The target is an SCP2 domain-containing protein from Pseudomonadota: MSLHPELAEHIEQAFPGRLAAPPQVAQDALTLILDNGVMLTVHYAAEDAYSLRWRTGLGPDAAEMGIDTAPTHPELATAPNHLHLDDGRVVPDPVTRVGANAAANLAALVEALLHDPLMKDKTA

The starting design is a 66-residue minibinder: SKKLSKKEKKELEKLFEKTFAKYKKQMEEEREKNGGKDLDYDSPVYKKLNGGMINAWLLYKRLMAQ

Structure prediction before any mutation:
């Protein structure tokens, strides 16, 4: 069963007034638009299998970043999960933890994105 | 809910590995074309290849959970 409807409900309850539109739930995806212009696309297949991709805004200058658990970077300290920076560098994931509750991981990411969509303070 | 046999799990793992390796090889070729530098995360080529690896992973994990 898909986790996305439950995640959508959790985020609405945890971040009242911080979403620019109701969460959009599809069969295999959840889309969140935050009040600071961030668009976050969520694919959560299992506790250890997810892709969380966001754009910092709608314009052509918006940065795009993402966290995923694909086993593409086994060398990183947080493997399998890792953070893709907009310039293509891949760094340890400073936000999510494989094996944590999906709602907790997503809430931590939403909180970080509301604070700083580029995560500059977490990715020196 | 149907539990996968040991043979079925092995076949799914092989399919995932083949698909993943295909995209990984193409990504390595694109890095070489780019002077050994990583492509930007939002470039169309990177999205296609990295997205292919992510999609293969998510599908594999979804099927293994059955």
């Amino acid at each position: 069963m898909s986790l996305h409807p439950e995640l959508a409900e959790h985020i609405e309850q945890a971040f009242p007034g911080r979403l620019a539109a109701p969460p959009q739930v599809a069969q295999d995806a959840l889309t969140l638009i935050l009040d600071n212009g961030v668009m976050l696309t969520v694919h959560y297949a299992a506790e250890d299998a997810y892709s969380l991709r966001w754009r910092t805004g709608l314009g052509p200058d918006a940065a795009e970043m993402g966290i995923d658990t694909a086993p593409t970077h086994p060398e990183l300290a947080t493997a399998p999960n890792h953070l893709h920076l907009d310039d293509g560098r891949v760094v340890p994931d400073p936000v999510t933890r494989v094996g944590a509750n999906a709602a907790a991981n997503l809430a931590a990411l939403v909180e970080a994105l509301l604070h700083d969509p580029l995560m500059k303070d977490k990715t020196a | 809910s149907k539990k996968l046999s040991k043979k079925e799990k092995k076949e799914l793992e092989k399919l995932f590995e083949k698909t993943f390796a295909k995209y990984k090889k193409q990504m390595e070729e694109e890095r070489e074309k780019n002077g050994g530098k990583d492509l930007d995360y939002d470039s169309p080529v990177y999205k296609k290849l990295n997205g292919g690896m992510i999609n293969a992973w998510l599908l594999y994990k979804r099927l293994m959970a059955q």

The site spans target strands bearing H43, A49, Y50, R53, E64 and H84, along with loops that include D48, T69 to T72, and D86. The binder faces it with two helices and the loop between them. All structures and binding effects described here are computed, not measured. Each variant is compared with its parent, the best design up to that point.

We begin with F to L at position 20, in the binder's first helix, where the phenylalanine rests against target P71 and T72. Predicted binding is weaker. Leucine only grazes those residues, and although binder K24 now reaches T72, binder Y41 loses its backbone hydrogen bond to target R53. The smaller side chain may fill this space less well in this parent.

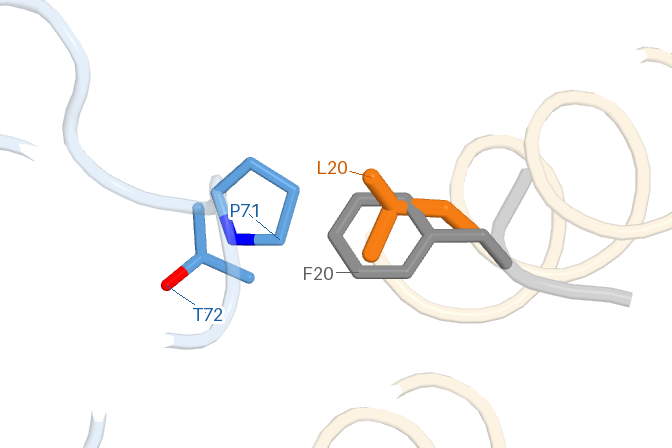
F to L at position 20 beside target P71 and T72, with the old side chain gray, the new one orange and target residues blue. Each close-up shows one of several predicted models, with close polar atoms joined by dashes; the text follows the consensus of the predictions, so the two can differ.

In the second helix, W to L at position 57 replaces a tryptophan that lies against target T69, A70 and P71 and hydrogen bonds to T69. Computed binding goes down sharply, and the binder cannot be placed reliably on the target. Leucine has neither the broad ring nor its NH donor, so both packing and hydrogen bonding probably suffer.

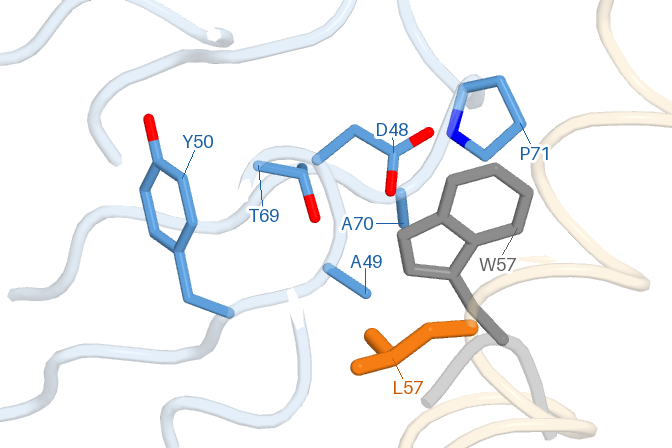
W to L at position 57, with target A49, T69, A70 and P71.

Binder N50, in the same helix, makes only glancing contact with target H84. With N to S at position 50, predicted binding is much weaker, and no dependable bound structure emerges. So faint a contact does not explain so large a loss.

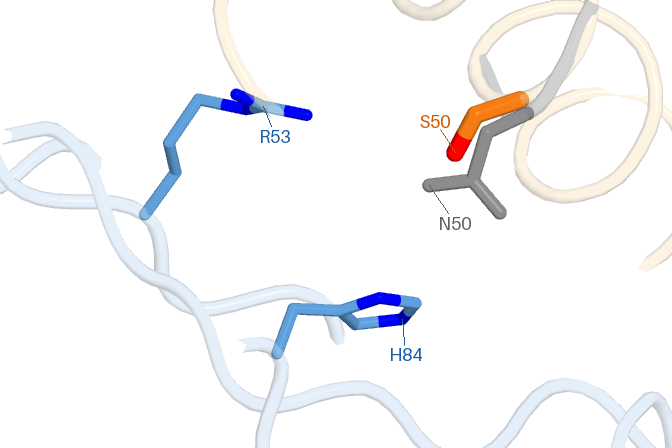
N to S at position 50, with target R53 and H84.

The mutation K to R at position 61 changes a second-helix lysine that forms a salt bridge with target D48 and touches A49. Computed binding goes down. Arginine keeps both interactions, while binder Y46 stops packing against target H84. The bulkier group may shift the helix, so preserving a charge need not preserve the fit.

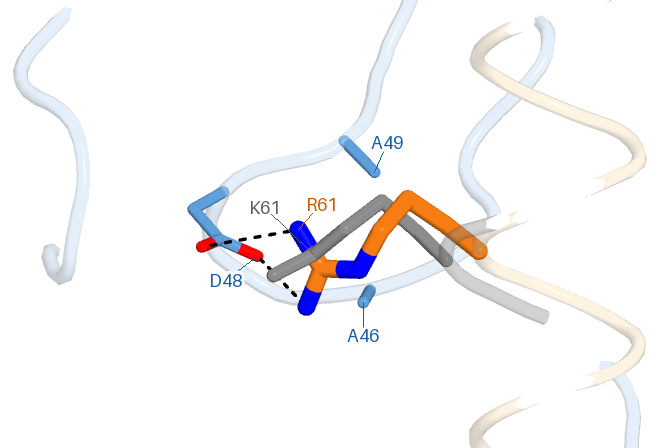
K to R at position 61, near target D48 and A49.

Back in the first helix, F to M at position 20 puts a flexible chain in place of the ring lying on target P71 and T72. The result is weaker predicted binding. The modelled complex is too uncertain to read contacts from, but hydrophobic character alone seems insufficient here.

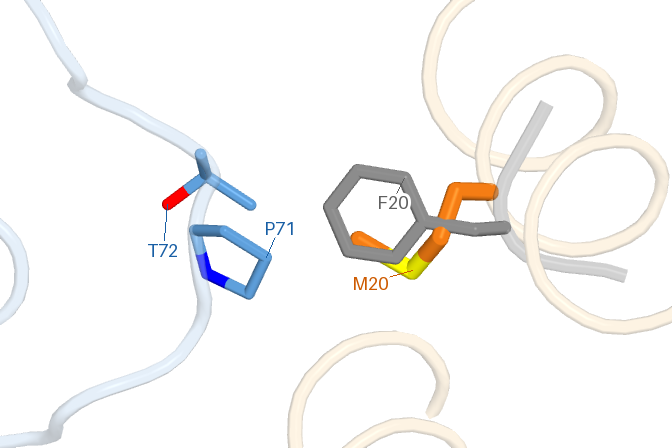
F to M at position 20, beside target P71 and T72.

One helical turn away, binder F16 also leans on target P71. Mutating F to V at position 16 sends computed binding down and leaves the binder's placement unresolved. Valine is short and branched near the backbone, so it may both fall short of the proline and suit the helix less well.

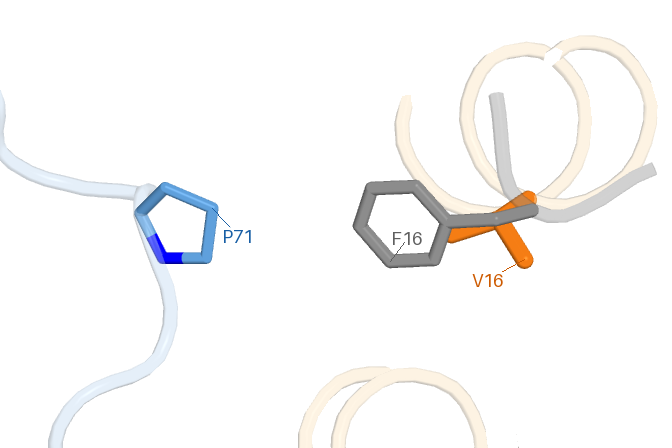
F to V at position 16, beside target P71.

In the binder's loop, D to A at position 42 replaces an aspartate that sits against target E64, another negative side chain. Predicted binding is stronger, and this variant becomes the parent. Alanine still touches E64. A small, neutral side chain probably keeps the close fit while relieving charge repulsion.

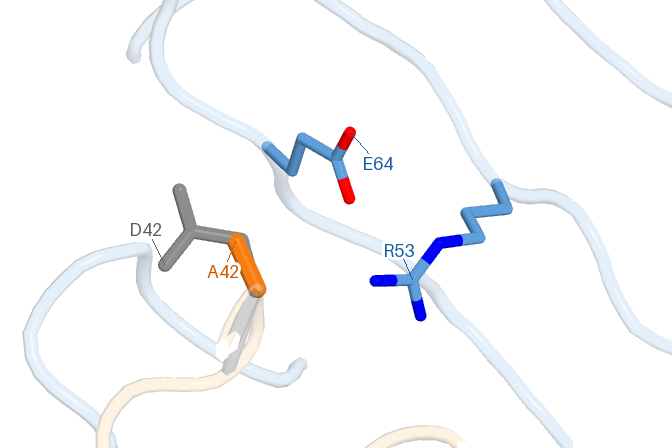
D to A at position 42, with target R53 and E64.

On this parent, F to L at position 20 again removes the ring that contacts target P71 and T72. Computed binding goes up, and the mutation is carried forward. Leucine settles against T72, binder F16 packs against P71, and binder K24 gains a hydrogen bond to the T72 backbone. The helix appears to seat differently alongside the altered loop, a reminder that one mutation can have opposite effects in different parents.

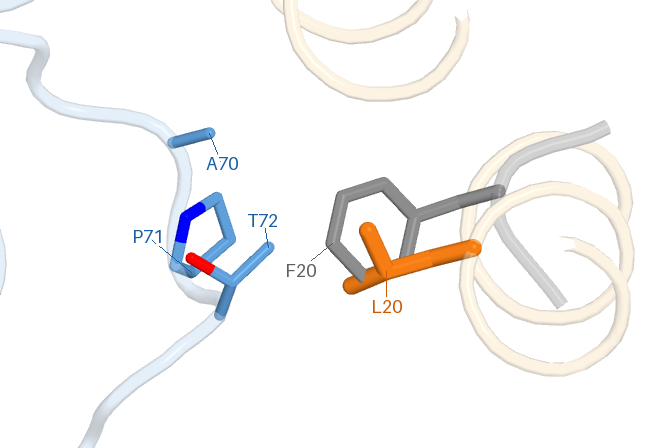
F to L at position 20, with target A70, P71 and T72.

With binder A42 and L20 in place, K to R at position 61 revisits the lysine that pairs with target D48 and touches A49. Predicted binding is weaker. Those contacts persist and binder L58 gains packing against target H43 and A45, but binder Y41 loses its backbone hydrogen bond to target R53, and binder Y46 its packing against target H84. That last loss occurs in both arginine variants, suggesting a cost passed along the helix.

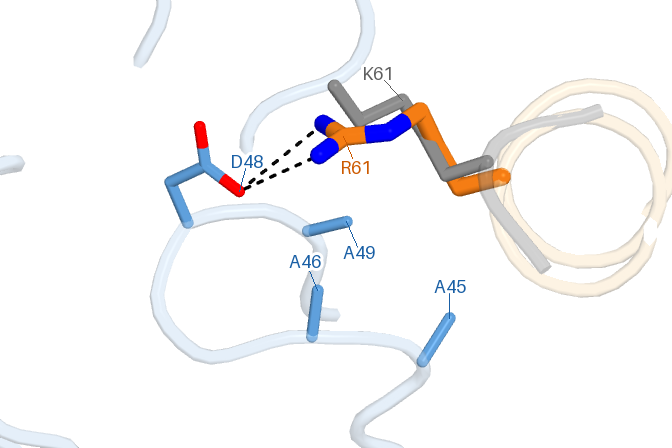
K to R at position 61, with target A45, D48 and A49.

Next, A to N at position 42 exchanges the methyl group touching target E64 for a larger, neutral amide side chain. Computed binding goes far down. Asparagine merely brushes target A62, A63 and E64. Binder L20 and K24 lose their hold on target T72, and binder Y41 loses its backbone hydrogen bond to target R53. Size evidently may matter here as well as charge.

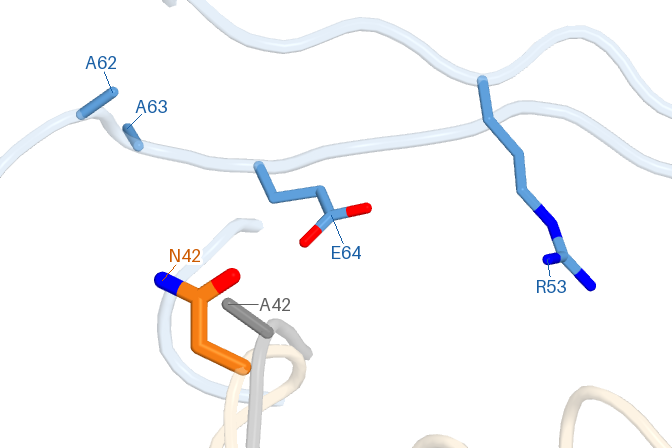
A to N at position 42, with target R53, A62, A63 and E64.

Binder Y41, in the loop, nestles among target R53, E64, M65, G66, H84 and D86. It hydrogen bonds to R53, and its backbone pairs with that of D86. After Y to D at position 41, predicted binding is far weaker, with no trustworthy bound arrangement. Aspartate probably forfeits the ring's packing while bringing a negative charge close to E64 and D86.

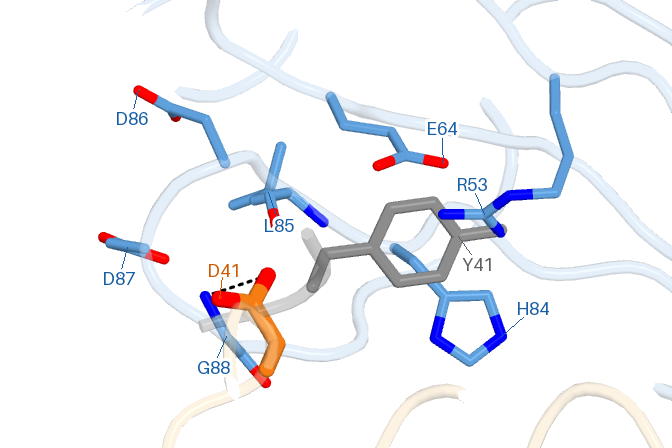
Y to D at position 41, among target R53, E64, H84 and D86.

The neighboring mutation, D to P at position 40, replaces an aspartate that skims target D86, D87 and G88. Computed binding goes up, making this variant the parent. Proline touches the same residues just as lightly, so contacts do not explain the gain. It may stiffen the loop beside binder Y41, and removing a negative charge near the target's aspartates could also help.

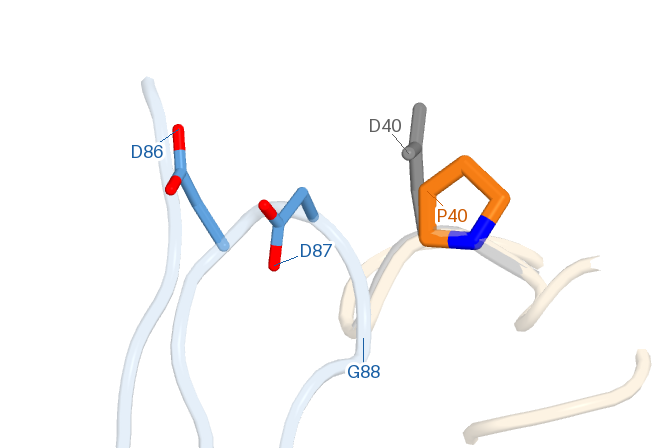
D to P at position 40, near target D86, D87 and G88.

With Y to Q at position 41, a neutral polar chain replaces the tyrosine that bridges target R53, the E64 to G66 stretch, H84 and D86. Predicted binding is much weaker. Glutamine keeps the backbone pairing with D86 and packs against E64, H84 and D86, but loses R53, M65 and G66. The ability to hydrogen bond apparently cannot replace the ring's reach and shape.

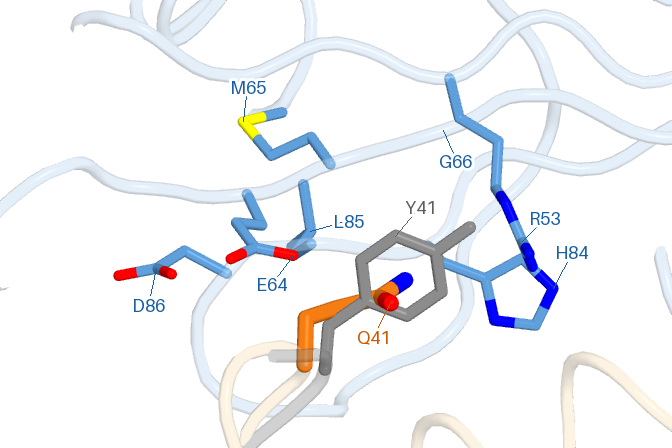
Y to Q at position 41, among target R53, E64, M65, G66, H84 and D86.

Earlier in the loop, binder D38 lies against target G88. Changing D to N at position 38 leaves computed binding about the same, and the parent is retained. Asparagine makes the same contact, which suggests that the charge matters little here.

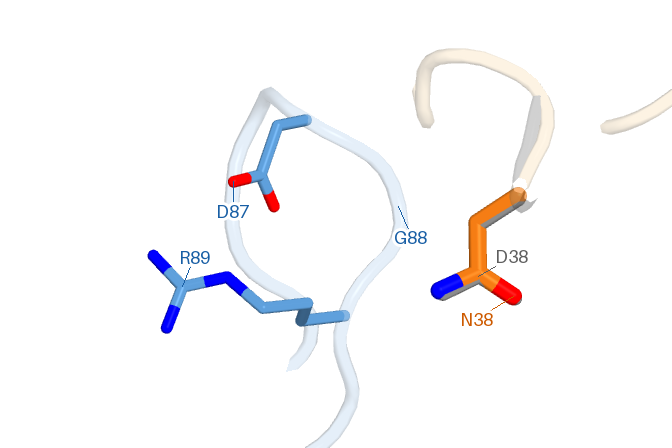
D to N at position 38, near target D87, G88 and R89.

The mutation Y to L at position 41 puts a purely hydrophobic side chain where tyrosine hydrogen bonds to target R53 and D86 and covers the nearby strands. Computed binding goes down steeply. Leucine touches target E64, M65 and H84 but makes none of those hydrogen bonds, and binder D38, A42 and Y46 also lose packing. Tyrosine's combination of flat ring and polar tip probably helps position the whole loop.

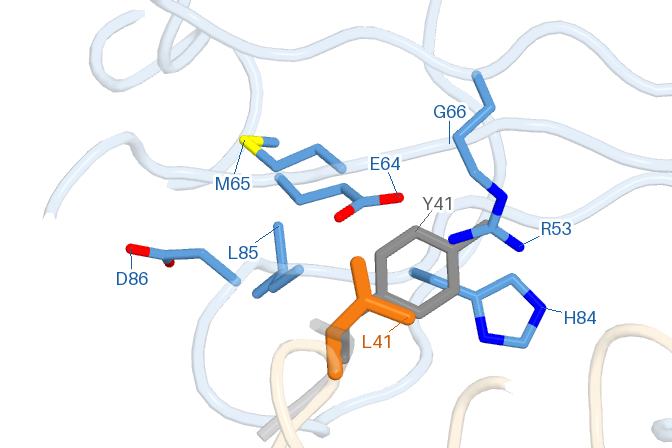
Y to L at position 41, among target R53, E64, M65, H84 and D86.

In the variant with A to Y at position 42, a large ring replaces the alanine resting on target E64. Predicted binding is far weaker. Tyrosine contacts both E64 and target D86, so lost contacts do not account for the result. As with asparagine, the extra bulk may be hard to accommodate.

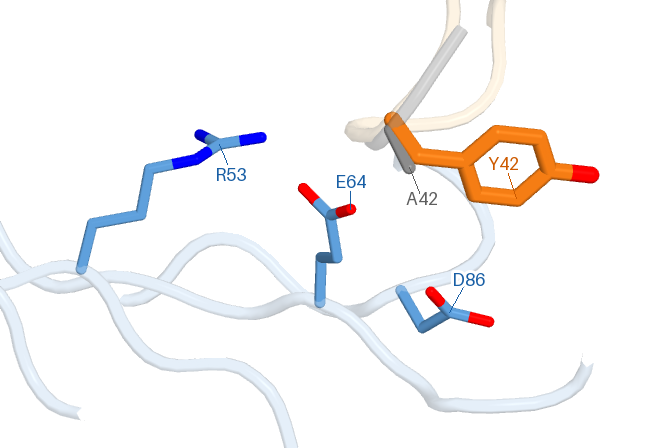
A to Y at position 42, with target R53, E64 and D86.

Binder K47, in the second helix, forms a salt bridge with target E64 while lying against positive R53 and near R55. With K to R at position 47, computed binding is essentially unchanged, so lysine stays. Arginine keeps the salt bridge and remains near R53, though no longer packed against it. Either positive side chain seems adequate.

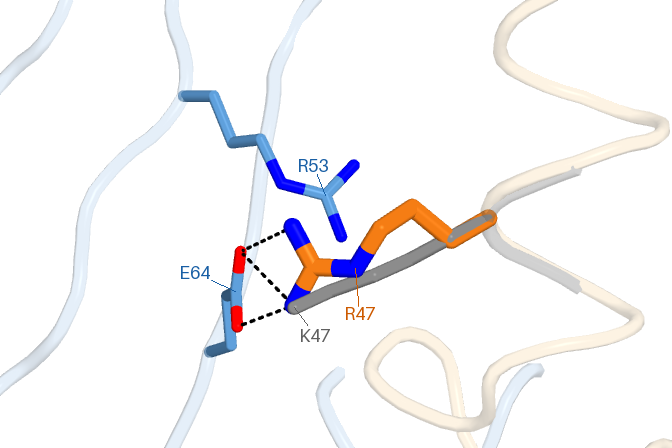
K to R at position 47, with target R53 and E64.

Farther along that helix, L to I at position 58 reshapes a side chain that contacts target H43, A49 and Y50. Predicted binding holds about level, and the parent is kept. Isoleucine only brushes target H43 and A45, and binder Y41 loses its hydrogen bonds to target R53. The contacts do not explain why this costs so little, which cautions against treating any single modelled bond as essential.

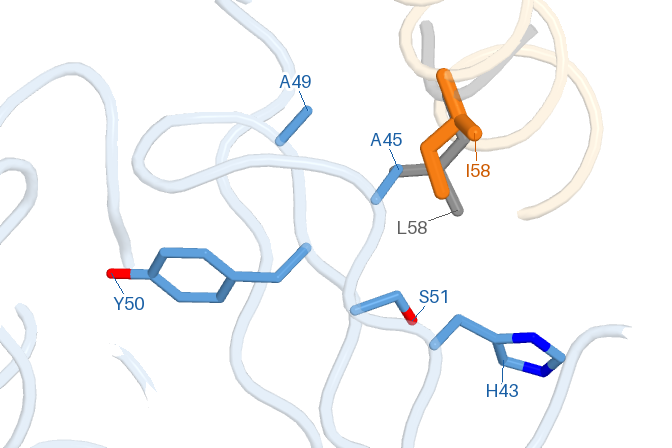
L to I at position 58, with target H43, A45, A49 and Y50.

The best design overall carries F to L at position 20, D to P at position 40 and D to A at position 42. Its predicted binding is much stronger than that of the start, and its interface is modelled with confidence.

Its sequence is: SKKLSKKEKKELEKLFEKTLAKYKKQMEEEREKNGGKDLPYASPVYKKLNGGMINAWLLYKRLMAQ

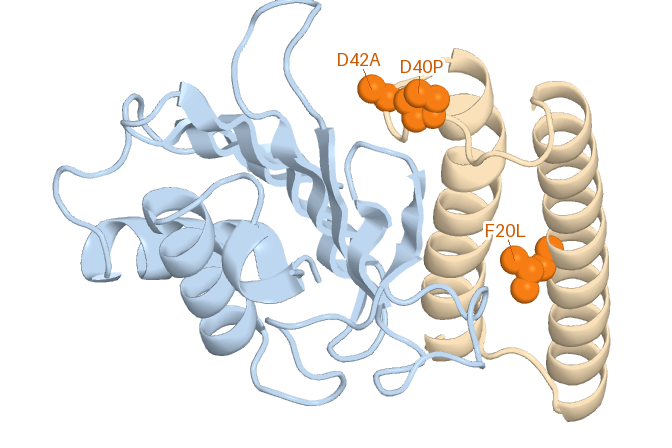
The whole final complex, with the target pale blue, the binder pale orange and side chains that differ from the start as orange spheres.

For this target, the predictions favor a binder built around two aromatic anchors: Y41, set among target R53, E64, H84 and D86, and W57, against the target's T69 to P71 loop. Every replacement tried at either is very costly. Binder N50 is also worth keeping, despite its slight contact. Around Y41, the favored residues are proline at 40 and a small, uncharged alanine at 42. Target P71 and T72 are best met by binder F16 and, once A42 is present, L20.

At binder position 61, the predictions prefer lysine to arginine opposite target D48. They leave more freedom for D or N at 38, K or R at 47, and L or I at 58. They argue against acidic side chains at binder positions 40 to 42, added bulk at 42, and smaller substitutes for the rings at 16, 41 and 57.